# Fitting a helical minibinder to a Succinimonas Hpt domain

The starting design is an 81-residue minibinder that lays two helices against a helical face of its target, an Hpt domain-containing protein from Succinimonas. Nothing here has been tested at the bench: all structures and binding effects are computed.

Target sequence: MNNIDNINKKYIDETVGITGAEPFTAALGLFRTQVSEYIASCRTYFRKGEYEEAGRELHKIKGAASSIGLSRLAVKAKEMELSLLEKRENYPFDPEIAAFNELVVQDEATLGQYLKSFPE

Starting binder: MRRRGEEGGEEEERREERRELEEDYEAMKDFAKNFVRAMLKAIREERERGNREEVERLERLLEKSLEFFRVRLEELERKIR

Co-folded model of the target and the binder:
């Protein structure tokens, strides 16, 4: 299984070396909550036709993912942001979000497991 | 913009990269602020329950987490410069 390629190991290793793994684990917990809230906000803006605002919510997801080394999620969130801003009302919102949520589940599990490999 | 030479194209690419880095910086600041708010809420709730040891643990975690975010934000600042 090679799910580890979906996270930025070098970034995580360097940061854990500075602060320990505990802040990373806490930040991962917040990420789960924040992504759900950003998606809900994004959906609300999209339904109202406020596409710039919806795109900014996706950019927040990119920032959160980057902060904790979830590199695949960060790339995907940026792709979704650009696509939503380009396509506007034609952006296939529900299928894109469903696909993204599947990646979130996978990569959160990968990062959570990787963080267990560090001493406390 | 298309009538600019190759030198003008490189300058515009650098402006776009800088703009993207600045947006990433702001987004990471937003995540850090939400983290701090969540931690302070947790600390308040444990304080109200009288859980002094958990409050102390959460306060130390918040301190380490601020260092975590400081390091990340400083790296982005260096790239923007």
């Amino acid at each position: 299984m090679n799910n580890i390629d979906n996270i930025n190991k070098k970034y995580i290793d360097e940061t854990v070396g500075i602060t320990g793994a505990e802040p990373f684990t806490a930040a991962l917990g917040l990420f789960r909550t924040q992504v759900s809230e950003y998606i809900a906000s994004c959906r609300t803006y999209f339904r109202k036709g406020e596409y710039e605002e919806a795109g900014r919510e996706l950019h927040k997801i990119k920032g959160a993912a980057s902060s904790i080394g979830l590199s695949r999620l960060a790339v995907k969130a940026k792709e979704m942001e650009l696509s939503l801003l380009e396509k506007r009302e034609n952006y296939p919102f529900d299928p894109e979000i469903a696909a993204f949520n599947e990646l979130v589940v996978q990569d959160e599990a990968t990062l959570g497991q990787y963080l267990k490999s560090f001493p406390e | 913009m298309r009538r600019r030479g190759e030198e003008g194209g490189e300058e515009e690419e650098r402006r776009e990269e800088r703009r993207e880095l600045e947006e990433d910086y702001e987004a990471m600041k937003d995540f850090a602020k939400n983290f701090v708010r969540a931690m302070l809420k947790a600390i308040r709730e444990e304080r109200e329950r009288g859980n002094r040891e958990e409050v102390e643990r959460l306060e130390r975690l918040l301190e380490k987490s601020l260092e975590f975010f400081r390091v990340r934000l400083e790296e982005l600042e260096r790239k923007i410069r």

On the binder's first helix, E20 and D24 form salt bridges with target K62, while F31 and F35 cover a largely nonpolar patch around target A27 and L30. On the second, L61 rests on target E22 and P23, and F68, V71 and R72 reach the stretch from target Y11 to F24. Each mutant is compared with the baseline, the best design up to that point.

## Around target Q34 and P23

Say we engineer N34V and L61R into the binder. Gain, loss, or no real change in binding?

Prediction: Loss. In the baseline, binder N34 hydrogen-bonds to target Q34, and binder L61 packs against target E22 and P23. Valine cannot make that bond, and arginine brings charge to a nonpolar contact. The mutant has no reliable modelled pose, so either replacement could be responsible.

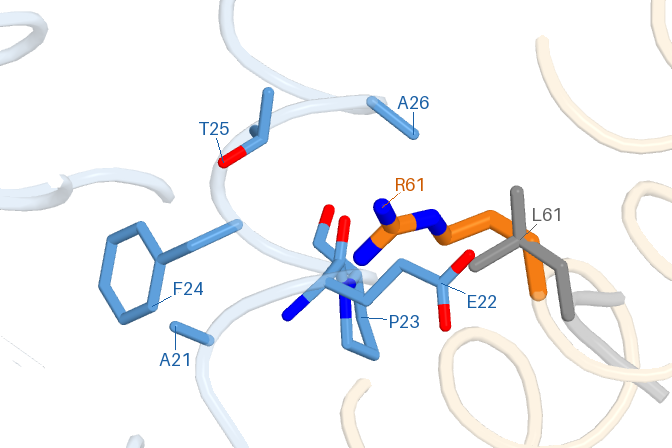
L61R is overlaid on the earlier design's pose near target E22, P23 and A26, with the old side chain gray, the new one orange and target residues blue. The close-ups each come from a single predicted structure, whose polar contacts are dashed; some don't hold up in repeat predictions, and the text doesn't count them.

Would the N34D mutant be preferred over the baseline for engaging the target?

Prediction: No; neither binds better. The aspartate still touches target Q34 but hydrogen-bonds to target Y38 instead. A few other contacts drop away, including the salt bridge from binder R57 to target E22. This position seems able to swap polar partners.

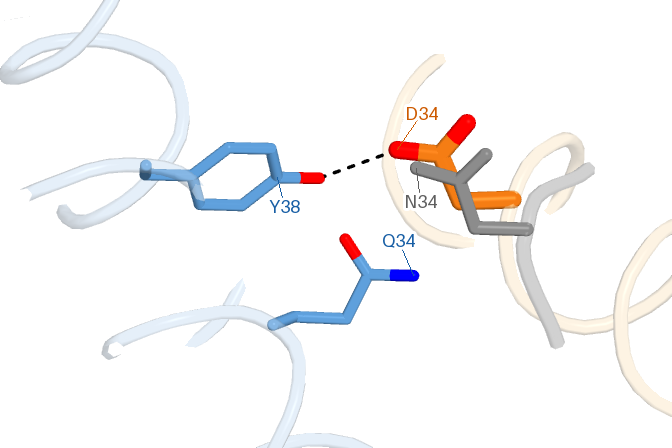
N34D is shown with target Q34 and Y38.

What is the expected affinity change for the mutant with E23A and F68Y?

Prediction: None to speak of. Binder A23 keeps the contact with target H59 and removes a negative charge from beside target E81. Binder Y68 retains target T15 but trades P23 and F24 for T19 and a hydrogen bond to the S67 backbone. Gains and losses may cancel.

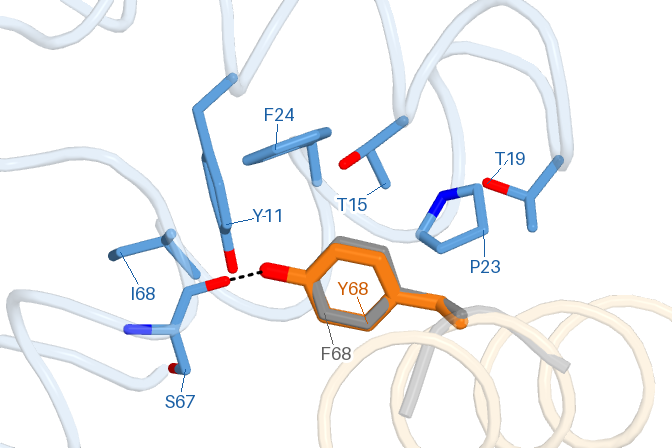
F68Y is shown with target T15, T19, P23, F24 and S67.

## The central patch and its flanks

Would F31L together with V71L disrupt binding to the target?

Prediction: Yes, binding is disrupted. The baseline's F31 ring touches target A27, L30, F31, Q34, A64 and S67, while its V71 meets target I18. Leucine may fill the broad central site less well, or may be the wrong shape at 71. With no dependable pose for the mutant, the cause stays open.

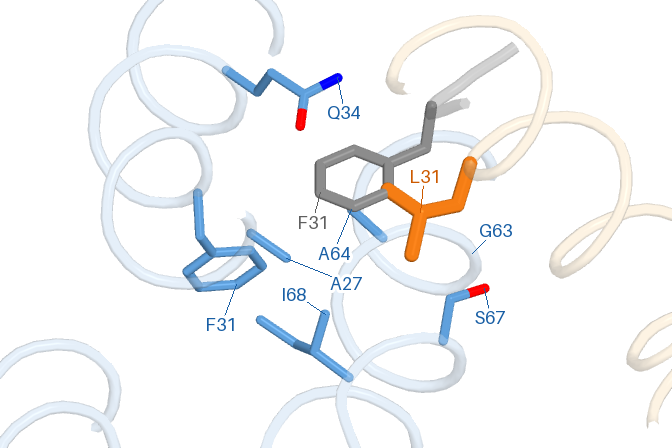
F31L is shown with target A27, F31, Q34, A64 and S67.

What happens to affinity when K64L is introduced into the binder?

Prediction: Affinity holds steady. The lysine only grazes target T19, E22 and P23, and the leucine only grazes T19 and P23. A greasier side chain probably gains little where so little is buried.

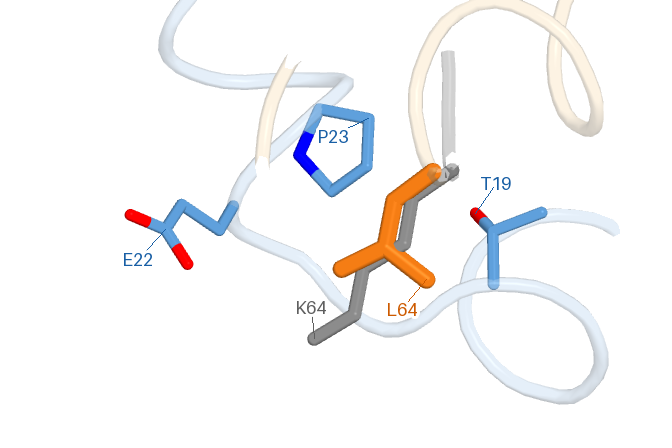
K64L is shown with target T19, E22 and P23.

Are G8L and E23R together likely to hurt the interaction?

Prediction: No, they should help. Binder position 8 has no lasting target contact with either residue, though leucine favors a helix more than glycine does. Binder R23 still leans on target H59, exchanging a like-charge neighbor, target E81, for another, K78. Binder D30 gains contact with target K60, while binder L61 loses target P23. These contacts do not clearly explain the gain. Both replacements enter the baseline.

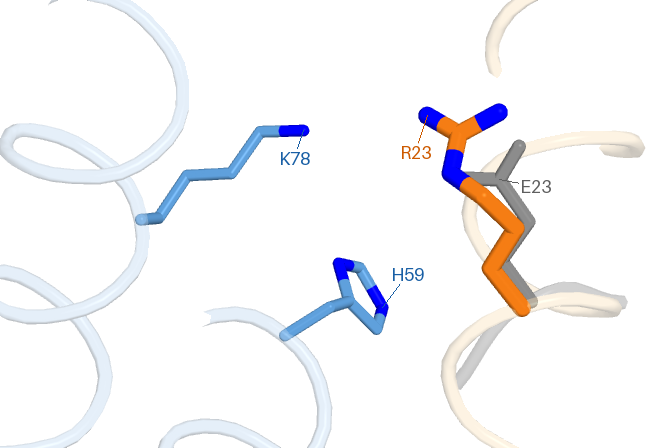
E23R is shown with target H59 and K78.

Say we put L61E and F69Q into the binder. Gain, loss, or no real change?

Prediction: A large loss. Binder L61 packs on target E22 and A26 in this baseline, and binder F69 just brushes target S67. The mutant yields no trustworthy pose. Glutamate may repel target E22, and removing two hydrophobic side chains could also unsettle the binder's fold.

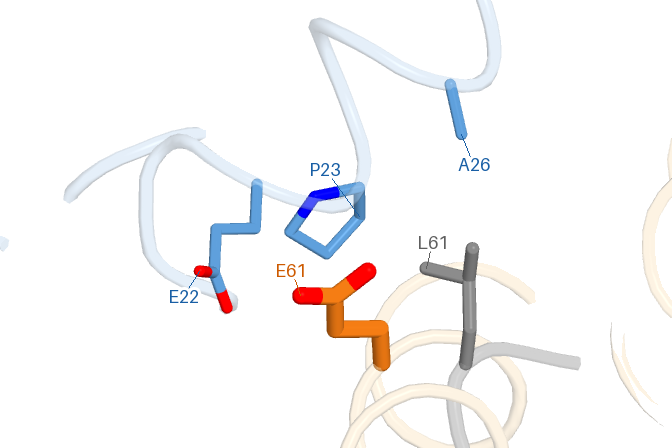
L61E is shown with target E22, P23 and A26.

Would the F31Y mutant be preferred over the baseline?

Prediction: No, the baseline binds better. The tyrosine keeps target Q34 and A64, exchanges target L30 for F31, and hydrogen-bonds to the backbone of target A27 and F31. Binder F68 shifts from target P23 to A27. Burying a hydroxyl in this mostly nonpolar site plausibly costs more than the new bonds return.

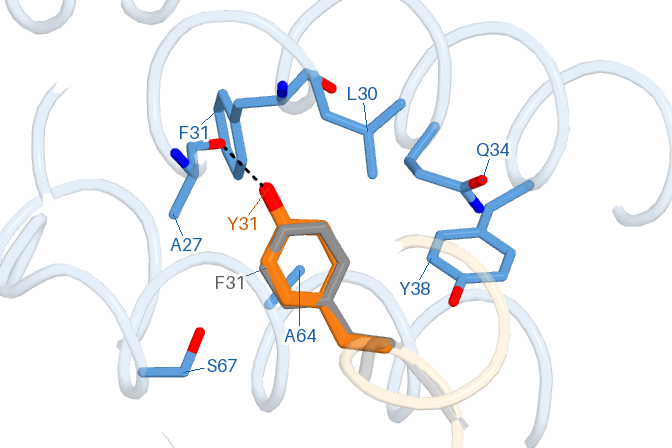
F31Y is shown with target A27, L30, F31, Q34 and A64.

## Near target H59 and Y11

What affinity change is expected from A27D with R72A?

Prediction: A decrease. Binder A27 simply rests on target H59, whereas D27 hydrogen-bonds to it and also presses on target K60. Binder E20 gains a bond to H59, but binder D30 loses target Y38 and K60. Meanwhile, A72 gives up arginine's hydrogen bonds and packing with target Y11 and T15, barely reaching Y11. Either replacement could account for the decline.

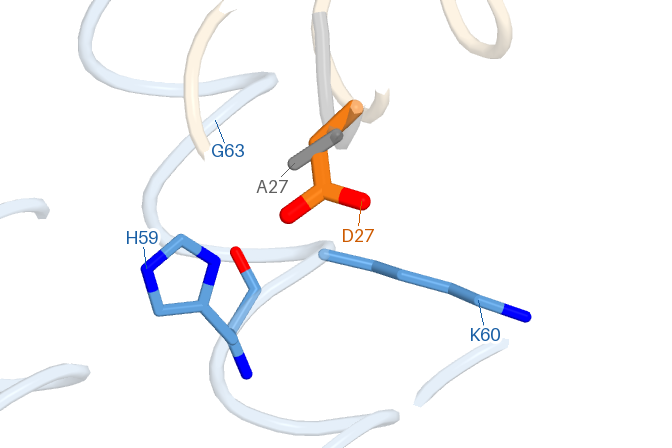
A27D is shown with target H59, K60 and G63.

Would V71I together with R72A disrupt binding?

Prediction: No, the pair enhances binding. Binder I71 keeps valine's contact with target I18 and offers an extra carbon, perhaps for a closer fit. A72 again forfeits the bonds to target Y11 and T15, and binder M28 picks up target S66. Those arginine bonds appear dispensable here, which casts suspicion on A27D in the previous mutant, although no replacement in either pair is tested alone. V71I and R72A are carried forward.

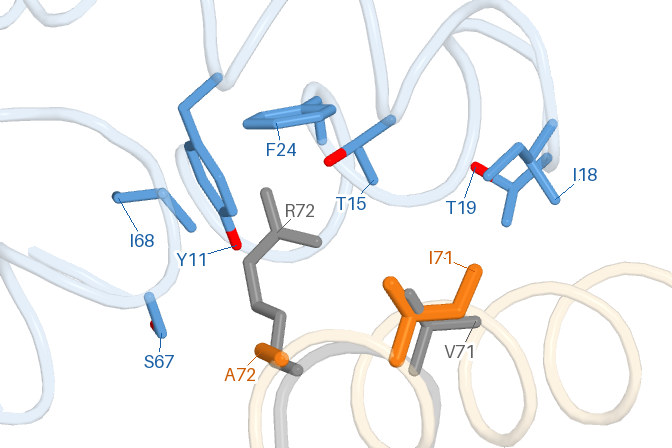
V71I and R72A are shown with target Y11, T15 and I18.

## Along the target helix from E22 to Y38

What happens to affinity when E20Q and F31E are introduced?

Prediction: Affinity falls sharply. In the baseline, E20 forms salt bridges with target K62 and K78, and binder F31 sits among target A27, L30, F31, Q34 and A64. The mutant cannot be placed with confidence. Glutamine removes the charge facing the lysines, and glutamate adds one at a hydrophobic site; both are plausible costs.

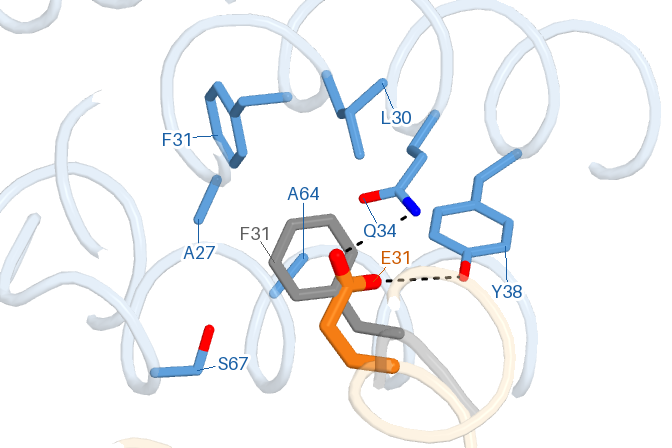
F31E is shown with target A27, L30, F31, Q34 and A64.

Is D30E combined with F31E likely to hurt the interaction?

Prediction: Yes, it likely hurts badly. Binder D30 hydrogen-bonds to target Y38 and touches K60, but E30 only skims Y38. Binder E31 retains just target A64 from the ring's contacts, and binder N34 loses target Q34. F31E is common to this mutant and the previous one, making it the leading suspect, though it is never isolated.

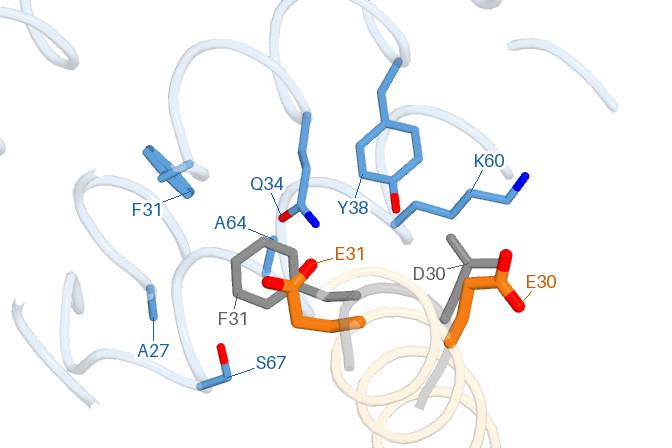
D30E and F31E are shown with target A27, F31, Y38, K60 and A64.

Say we engineer L61Y into the binder. Gain, loss, or no real change?

Prediction: A large loss. Like leucine, tyrosine packs on target E22 and A26, and it adds hydrogen bonds to their backbones. Elsewhere, binder D24 loses a backbone hydrogen bond with target H59, and binder K64 loses a salt bridge to target E22. The bulkier, more polar side chain may disturb how the whole binder sits.

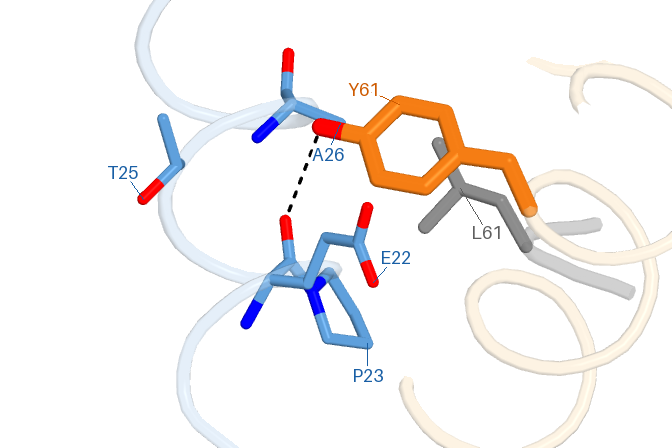
L61Y is shown with target E22, P23, T25 and A26.

## Around target T19 and K62

Would the F68M mutant be preferred over the baseline?

Prediction: Yes, it binds better. Methionine keeps the ring's contacts with target T15, P23 and F24 and drops target I68. Binder L61, F69 and A72 now pack on target P23, S67 and Y11, respectively, although the binder's D30 loses target K60 and its K64 loses the bridge to target E22. A flexible nonpolar chain may let the second helix settle more snugly. F68M joins the baseline.

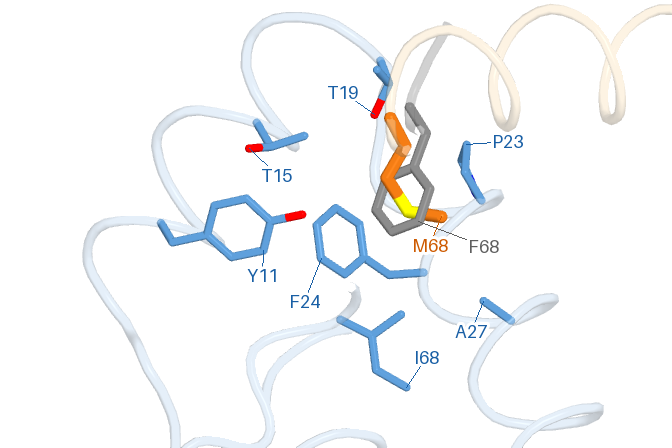
F68M is shown with target T15, P23, F24 and I68.

What is the expected affinity change for K64R?

Prediction: Essentially none. Lysine scarcely reaches target T19 and P23, while arginine hydrogen-bonds to the T19 backbone, forms a salt bridge with E22 and packs on P23. Binder L61 loses target A26. The added contacts may be too exposed to water to count for much, and the baseline keeps its lysine.

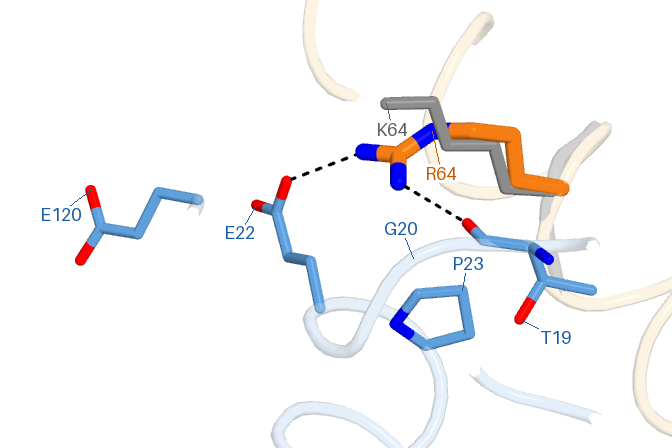
K64R is shown with target T19, E22 and P23.

Would E20D together with N34Q disrupt binding?

Prediction: No, binding looks undisturbed. Binder D20 keeps both salt bridges, to target K62 and K78, and loses only the packing on K78. The binder's new glutamine still touches target Q34, without the hydrogen bond. Both positions seem to tolerate a change in length, and the baseline stands.

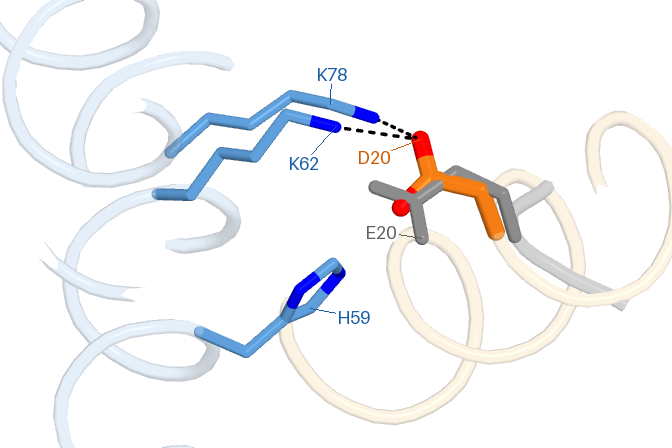
E20D is shown with target H59, K62 and K78.

## What this target wants from a binder

The best design carries G8L, E23R, F68M, V71I and R72A. It has a confidently modelled interface and is predicted to bind far better than the start.

Final binder: MRRRGEELGEEEERREERRELERDYEAMKDFAKNFVRAMLKAIREERERGNREEVERLERLLEKSLEMFRIALEELERKIR

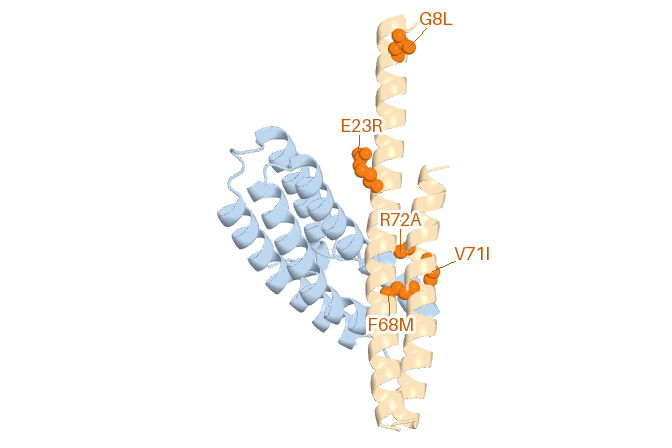
The final complex has the target in pale blue, the binder in pale orange and side chains that differ from the start as orange spheres.

The predictions favor a nonpolar core of well-fitting side chains. Keep phenylalanine at binder 31, against target A27, L30, F31 and A64, and leucine at binder 61, against target E22, P23 and A26. Binder M28 and F35 add packing but were never varied. At binder 68, methionine is preferred to phenylalanine over target T15, P23 and F24. Binder I71 and A72 are favored as a pair near target I18 and Y11, as are L8 and R23, for less evident reasons.

Around that core, the favored designs keep acids at binder 20 and 24 facing the target's lysines, a small residue at 27 against target H59, and aspartate at 30 beside target Y38. Binder 34 accepts several polar residues, and 64 accepts lysine, arginine or leucine.

The predictions argue against tyrosine at binder 31 or 61 and, with less certainty because those replacements came in pairs, against charge at either position or at 27. Extra hydrogen bonds alone do not bring better predicted binding here; the fit of the nonpolar core appears to matter more.